# Antibody replacements at the surface of a HicB-like antitoxin

The target is a bacterial protein containing a HicB-like antitoxin domain.

Target sequence: MKSTNTILHYYAIFDPALEGGYNVVFPSFPGCVTFGRTFEEAKIKAREVLELWIEELLQEGQDVPLYFHHPIVDEIEIKSPQKINDRLCVR

The site has two main parts. A helical face presents hydrophobic L52, W53 and L57 among the acidic E48, E51, E55, E56 and E60, with K45 and Q59 toward either end. Beside it, strands expose N23, V25, V33, T34 and F35.

The binder is an antibody Fv, numbered sequentially along each chain.

Starting design: VH: QVQLVQSGAEVKKPGASVKVSCKASGYTLTYGLMNWMRQAPGQGLEWMGWISLASGTTKYADKFQGRVTFTLDTSISTAYMELSRLRSDDTAVYYCARFSIFRPNNQYWGQGTLVTVSS VL: DVVMTQSPLSLPVTLGQPASISCRSSQSFNEFLAKALIHWYLQKPGQSPQLLIYKLSKRKSGVPDRFSGSGSGTDFTLKISRVEAEDVGVYYCMQSLNVQLTFGQGTKLEIK

The two are predicted to dock like this:
Amino acid sequence: MKSTNTILHYYAIFDPALEGGYNVVFPSFPGCVTFGRTFEEAKIKAREVLELWIEELLQEGQDVPLYFHHPIVDEIEIKSPQKINDRLCVR
Amino acid sequence: QVQLVQSGAEVKKPGASVKVSCKASGYTLTYGLMNWMRQAPGQGLEWMGWISLASGTTKYADKFQGRVTFTLDTSISTAYMELSRLRSDDTAVYYCARFSIFRPNNQYWGQGTLVTVSS
Amino acid sequence: DVVMTQSPLSLPVTLGQPASISCRSSQSFNEFLAKALIHWYLQKPGQSPQLLIYKLSKRKSGVPDRFSGSGSGTDFTLKISRVEAEDVGVYYCMQSLNVQLTFGQGTKLEIK
Repeated sequence: MKSTNTILHYYAIFDPALEGGYNVVFPSFPGCVTFGRTFEEAKIKAREVLELWIEELLQEGQDVPLYFHHPIVDEIEIKSPQKINDRLCVR
Repeated sequence: QVQLVQSGAEVKKPGASVKVSCKASGYTLTYGLMNWMRQAPGQGLEWMGWISLASGTTKYADKFQGRVTFTLDTSISTAYMELSRLRSDDTAVYYCARFSIFRPNNQYWGQGTLVTVSS
Repeated sequence: DVVMTQSPLSLPVTLGQPASISCRSSQSFNEFLAKALIHWYLQKPGQSPQLLIYKLSKRKSGVPDRFSGSGSGTDFTLKISRVEAEDVGVYYCMQSLNVQLTFGQGTKLEIK
């Protein structure tokens, strides 16, 4: 079965990696992950892995999550519950 | 229950091609990726690529790009790997293995096919 | 391509003793990458490889709980708490990032 003309839309999160590049996850597909050394590479790898993931779900007869679940991304501000200095360093 | 049964051992001369078959026994090849690996005598496992059982889309490891072709015949539940322009260092046991991306623990391996390339 | 480097390549172990096999990747895997993409295989003498540990630390059905996997970043470890005779074979780590598979060189475990 080849690609169809139907276009599906899903959100991906591109999280900058400590050593450079982007770790990619898909909120709609827990466990579907990839990585790219640049944002452009990460987008290419994300499309590839997502297409394979959905292909398998459809063939297995699993539910594919609804095509447009529009997450809201916002910044939440808090007062620090403790003195911050070195306690929030990456360990 | 579910088994992948590969074709028998082959002896080839340099420059020839070999086509190894991998037949699903008691199961229909309906989803997942059929991976192909090889293992030279006394060596480790080397991944050659895969073919999607649903779409027939392929990915080949860079080392084999241009020399290897994966195909499917779904009417007989069989996958094929063809390697061309054989060299003596292509002597190896070739394995098919069906992997699920969604459930990585869902894997089936063939018994392996020895291909010997000698002048 | 991601390279997986195993050590030791040869591991003689006394029956009943613990064993530890290390695997180092050329690329860092954060926690969620490792928990999706790092796997371990055992190839017993004369057999096809078989999946042992998947998703970093999950045992395949039928694998005894004396086997455990762990790690993060570039360093991954397979441990066997008490080696038994049936554990003889070659162990491979494998990574599957971008559905491009790479195996380590293998660690041959033998009873000495």

The heavy chain covers the helical face, while the light chain mostly lies against the strands. All structures and the effects of every replacement come from computational prediction, not measurement.

## Trial 1: heavy-chain T30→Y + light-chain N98→E

With heavy-chain T30→Y + light-chain N98→E, the antibody is predicted to bind more weakly than the starting design. Heavy-chain T30 only grazes target Q59, whereas light-chain N98, in CDR-L3, hydrogen-bonds to target T34 and lies against K45. The variant cannot be placed reliably, so its contacts are unknown. Losing the amide's hydrogen-bond donor could be costly, but this trial cannot separate the two replacements.

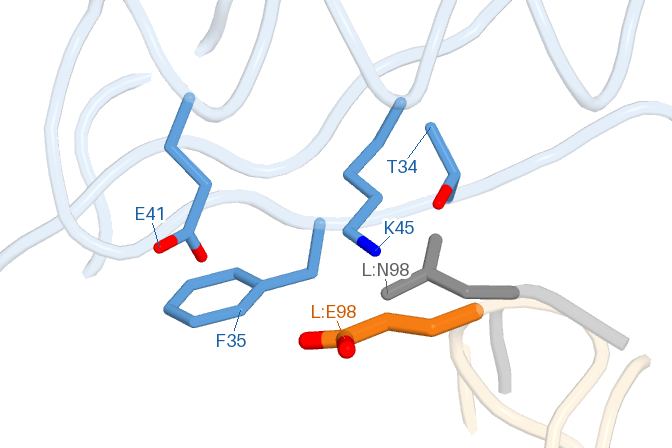
Light-chain N98→E near target T34, F35, E41 and K45, with the old side chain gray, the new one orange and target residues blue. Here and below, any dashes link polar atoms that lie close in one sampled model; the text goes by what most predictions agree on, which may be fewer bonds.

## Trial 2: heavy-chain T30→V

Heavy-chain T30→V is predicted to be tolerated, with no gain, so the starting design stays. Valine swaps threonine's hydroxyl for a methyl group and brushes target Q59 just as lightly. The hydroxyl apparently contributes little at this edge of CDR-H1.

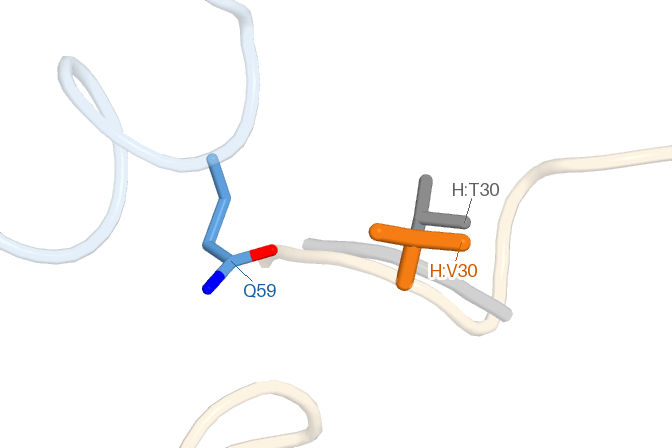
Heavy-chain T30→V beside target Q59.

## Trial 3: heavy-chain S52→F

Heavy-chain S52→F leaves predicted binding about the same and is not kept. In CDR-H2, serine's hydrogen bond to target E55 gives way to a ring resting on L52 and E55. The light chain gains contacts with target N23 and G31, but heavy-chain S55 loses its hydrogen bond to target E55, and heavy-chain K59 its salt bridge to target E48. Added packing seems to offset the lost polar contacts.

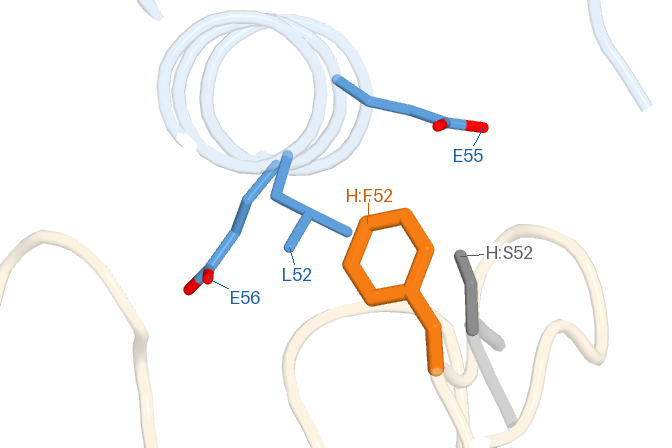
Heavy-chain S52→F with target L52, E55 and E56.

## Trial 4: light-chain N30→S

Light-chain N30→S is predicted to be neutral and is set aside. Both polar side chains merely skim target N23 from CDR-L1. Nearby, light-chain L33 picks up a contact with target F35, without evident benefit.

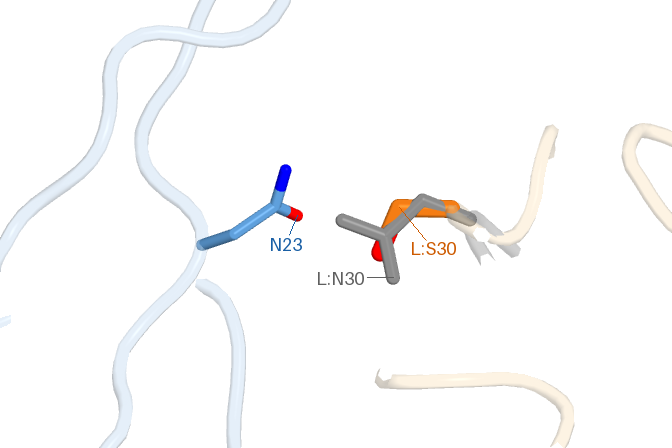
Light-chain N30→S beside target N23.

## Trial 5: heavy-chain Y31→H + light-chain N98→E

Heavy-chain Y31→H + light-chain N98→E makes a poorer predicted binder than the starting design. The CDR-H1 tyrosine lies across target E56, Q59 and E60 and hydrogen-bonds to E60, while the asparagine engages target T34 and K45. No dependable model shows what replaces these contacts. Light-chain N98→E now appears in two unfavorable pairs, which casts suspicion on it without clearing the histidine.

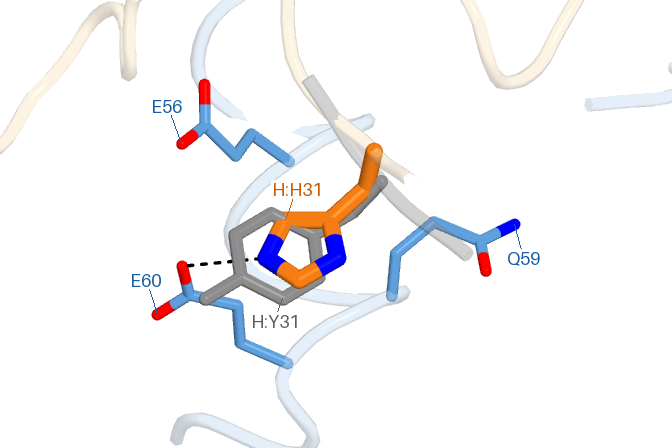
Heavy-chain Y31→H with target E56, Q59 and E60.

## Trial 6: heavy-chain Y31→W

Predicted binding hardly changes with heavy-chain Y31→W, so tyrosine stays. Tryptophan covers the same target residues, E56, Q59 and E60, but lacks the hydrogen bond to E60. Either that bond is worth little from tyrosine, or the larger ring compensates.

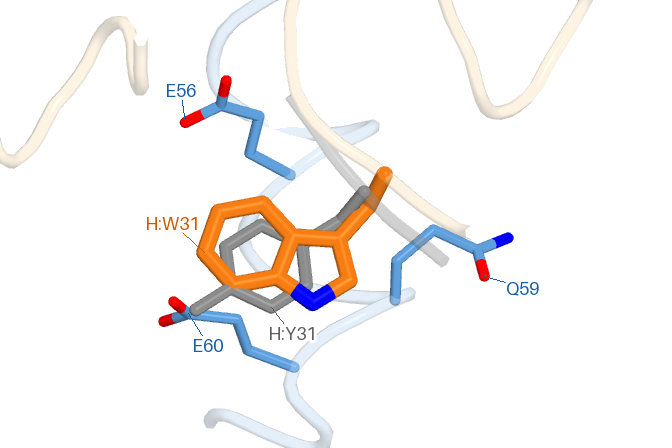
Heavy-chain Y31→W with target E56, Q59 and E60.

## Trial 7: heavy-chain R103→K

Heavy-chain R103→K is predicted to be tolerated but offers no advantage, and arginine remains. Lysine preserves the salt bridge from CDR-H3 to target E60, suggesting that either long, positive side chain can serve.

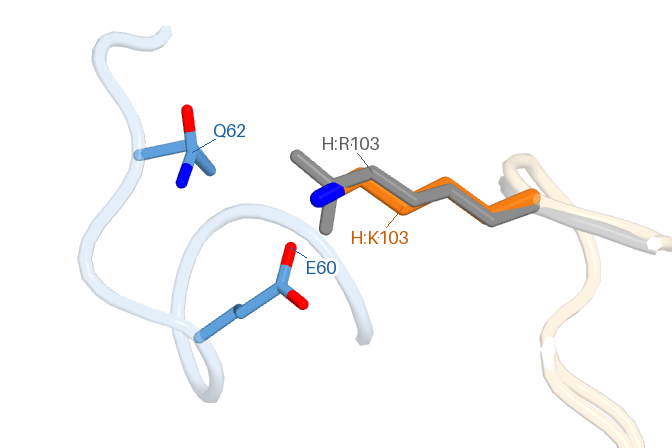
Heavy-chain R103→K near target E60 and Q62.

## Trial 8: heavy-chain A54→K + light-chain L97→W

Heavy-chain A54→K + light-chain L97→W is predicted to be damaging and is dropped. The alanine sits against target E55 and Q59, and the leucine against target T34 and F35. Both replacements add bulk where the partners already touch, so crowding is plausible. However, the variant's placement is too uncertain to confirm this, and either replacement could be responsible.

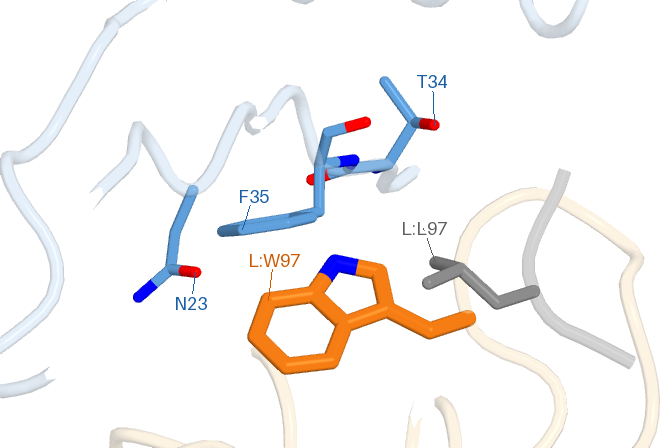
Light-chain L97→W with target N23, T34 and F35.

## Trial 9: heavy-chain T30→Y

Alone, heavy-chain T30→Y is predicted to bind about as well as the starting design, which stays. Like threonine, tyrosine scarcely reaches target Q59, although heavy-chain I101 loses its packing against target W53. This points to light-chain N98→E as the likely liability in trial 1.

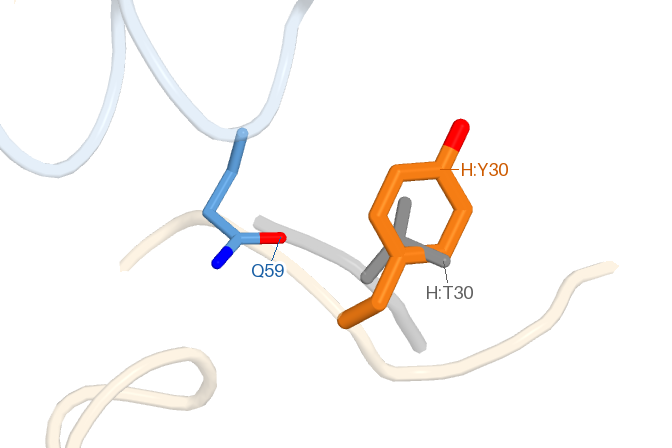
Heavy-chain T30→Y beside target Q59.

## Trial 10: heavy-chain Y31→S

With heavy-chain Y31→S, the antibody is predicted to bind far more tightly and becomes the best design so far. Serine gives up the ring's contact with target E56, yet still touches Q59 and E60 and hydrogen-bonds to E60. Heavy-chain R98 now forms salt bridges with target E56 and E60, while heavy-chain R103 loses its bridge to E60.

A reasonable inference is that a large ring, whether tyrosine or tryptophan, keeps heavy-chain R98 from these carboxylates. Serine would leave room while still supplying a hydroxyl.

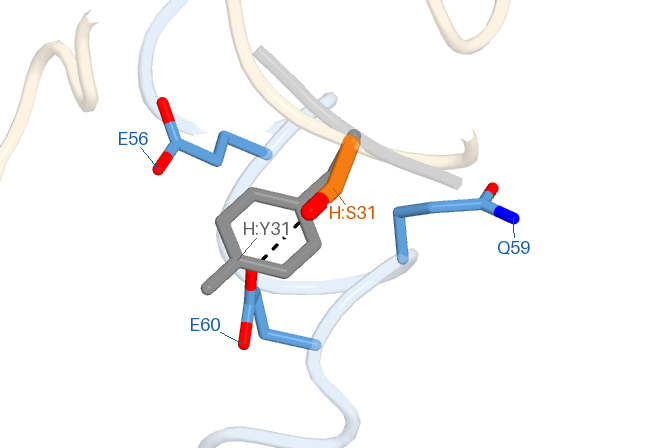
Heavy-chain Y31→S with target E56, Q59 and E60.

## Trial 11: heavy-chain F102→V

Added to the serine variant, heavy-chain F102→V is predicted to be advantageous and is carried forward. Valine retains the CDR-H3 packing against target W53, E56 and L57, leaves E60, and gains a backbone hydrogen bond to E56. Heavy-chain R103 regains its bridge to target E60 as heavy-chain R98 loses its bridge to target E56. The smaller hydrophobe may let the loop settle against the helix without covering a carboxylate with a ring.

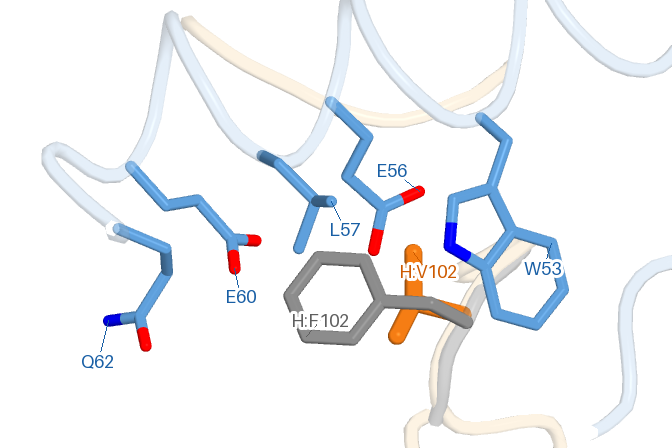
Heavy-chain F102→V among target W53, E56, L57, E60 and Q62.

## Trial 12: heavy-chain G32→K

Heavy-chain G32→K roughly matches the best design so far in predicted binding and is not adopted. Glycine barely reaches target E56, whereas lysine lies along it and forms a salt bridge with E60. Heavy-chain I101 also gains packing against target E56, but heavy-chain R103 trades its bridge to target E60 for a hydrogen bond to Q62. One cation appears simply to displace another.

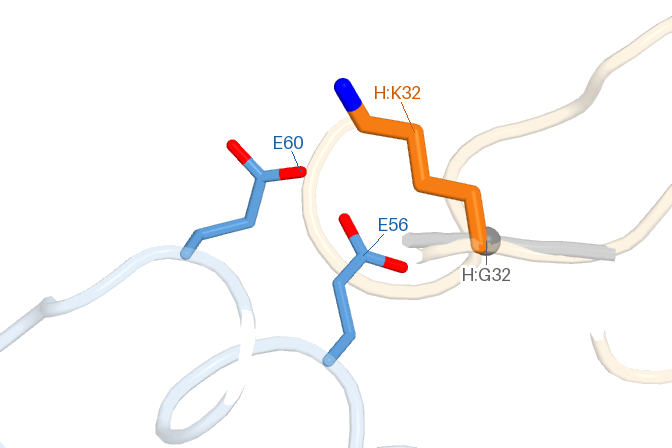
Heavy-chain G32→K with target E56 and E60.

## Trial 13: heavy-chain T57→K + light-chain F32→I

Heavy-chain T57→K + light-chain F32→I gives a better predicted binder, and both replacements are kept. The CDR-H2 threonine has no consistent target contact, while lysine just reaches target E51. In CDR-L1, phenylalanine's packing against target V25 becomes a glancing isoleucine contact with V25 and V33. Heavy-chain T30 also settles against target Q59, and light-chain N30 loses packing against target N23.

These contacts do not readily explain the gain. Extra positive charge may suit the acidic helix, but neither replacement is tested alone.

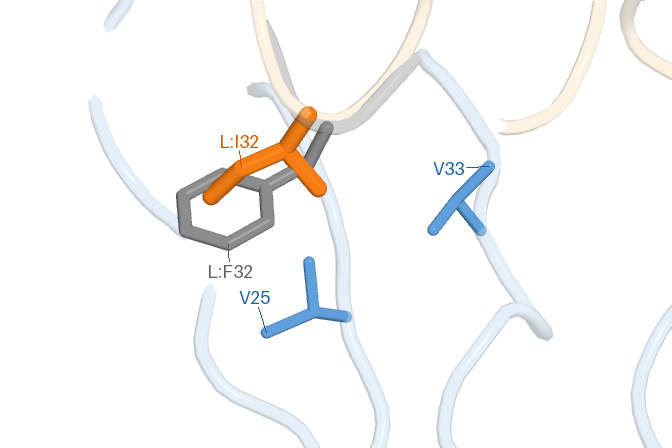
Light-chain F32→I near target V25 and V33.

## Trial 14: heavy-chain S100→R

Heavy-chain S100→R is predicted to be neutral, leaving the best design so far unchanged. Serine's hydrogen bond to target E56 is replaced by packing and salt bridges with E56 and E60, and heavy-chain V102 gains a backbone hydrogen bond to target E56. In exchange, heavy-chain R98 loses its bridge to target E60, and heavy-chain T30 and S31 stop packing against target Q59. Again, the cations seem to compete.

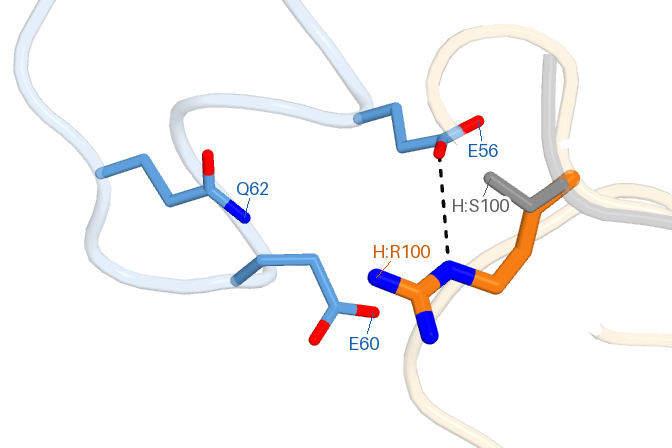
Heavy-chain S100→R with target E56, E60 and Q62.

## Trial 15: heavy-chain G32→H + light-chain L37→M

The variant with heavy-chain G32→H + light-chain L37→M is predicted to bind more weakly and is dropped. Where glycine makes almost no contact, histidine touches and hydrogen-bonds to target E55 and E56. Methionine, like leucine, rests on target V33. Heavy-chain K57 gains a salt bridge to target E51, and the light chain adds packing against target V33 and T34.

However, heavy-chain T30 loses its packing against target Q59, and target E60 loses both packing from heavy-chain S31 and its bridge with heavy-chain R98. These losses may outweigh the gains, though neither replacement can be singled out.

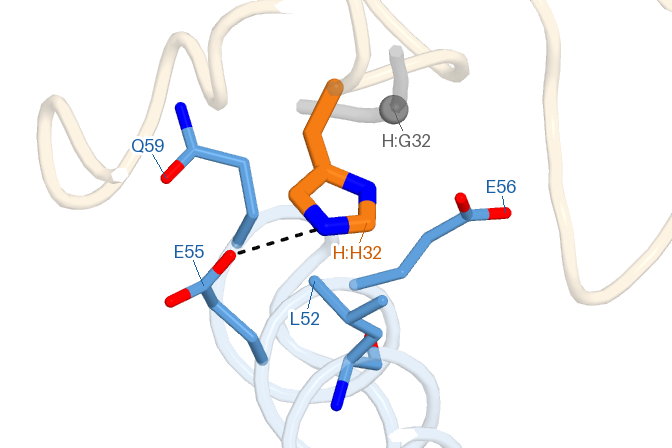
Heavy-chain G32→H with target L52, E55, E56 and Q59.

## The final design and what the target wants

The best design overall carries heavy-chain Y31→S + T57→K + F102→V and light-chain F32→I. It is predicted to bind far more tightly than the start, with a confidently modelled interface.

Final design: VH: QVQLVQSGAEVKKPGASVKVSCKASGYTLTSGLMNWMRQAPGQGLEWMGWISLASGKTKYADKFQGRVTFTLDTSISTAYMELSRLRSDDTAVYYCARFSIVRPNNQYWGQGTLVTVSS VL: DVVMTQSPLSLPVTLGQPASISCRSSQSFNEILAKALIHWYLQKPGQSPQLLIYKLSKRKSGVPDRFSGSGSGTDFTLKISRVEAEDVGVYYCMQSLNVQLTFGQGTKLEIK

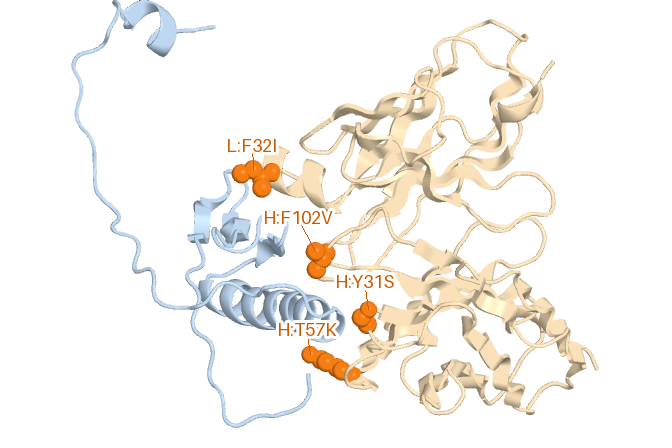
The final complex, with the target pale blue, the binder pale orange and side chains that differ from the start as orange spheres.

On the helix, the predictions favor a hydrophobic center, with heavy-chain W50, I101 and V102 and light-chain V99 covering target L52, W53 and L57. Around it, small hydroxyl side chains meet the acids: heavy-chain S52 and S55 bond to target E55, heavy-chain S100 to target E56, and heavy-chain S31 to target E60. Positive charge comes from heavy-chain K59 at target E48 and heavy-chain R98 and R103 at target E60. On the strands, light-chain L33, L37 and L97 provide aliphatic packing, light-chain Q27 rests on target F35, and light-chain N98 hydrogen-bonds to target T34.

The clearest predicted preferences are for serine over a large ring at heavy-chain 31 and valine over phenylalanine at heavy-chain 102. Further cations near target E60 exchange salt bridges without a predicted gain. Glutamate at light-chain 98 is probably best avoided, as are the pairs heavy-chain A54→K + light-chain L97→W and heavy-chain G32→H + light-chain L37→M.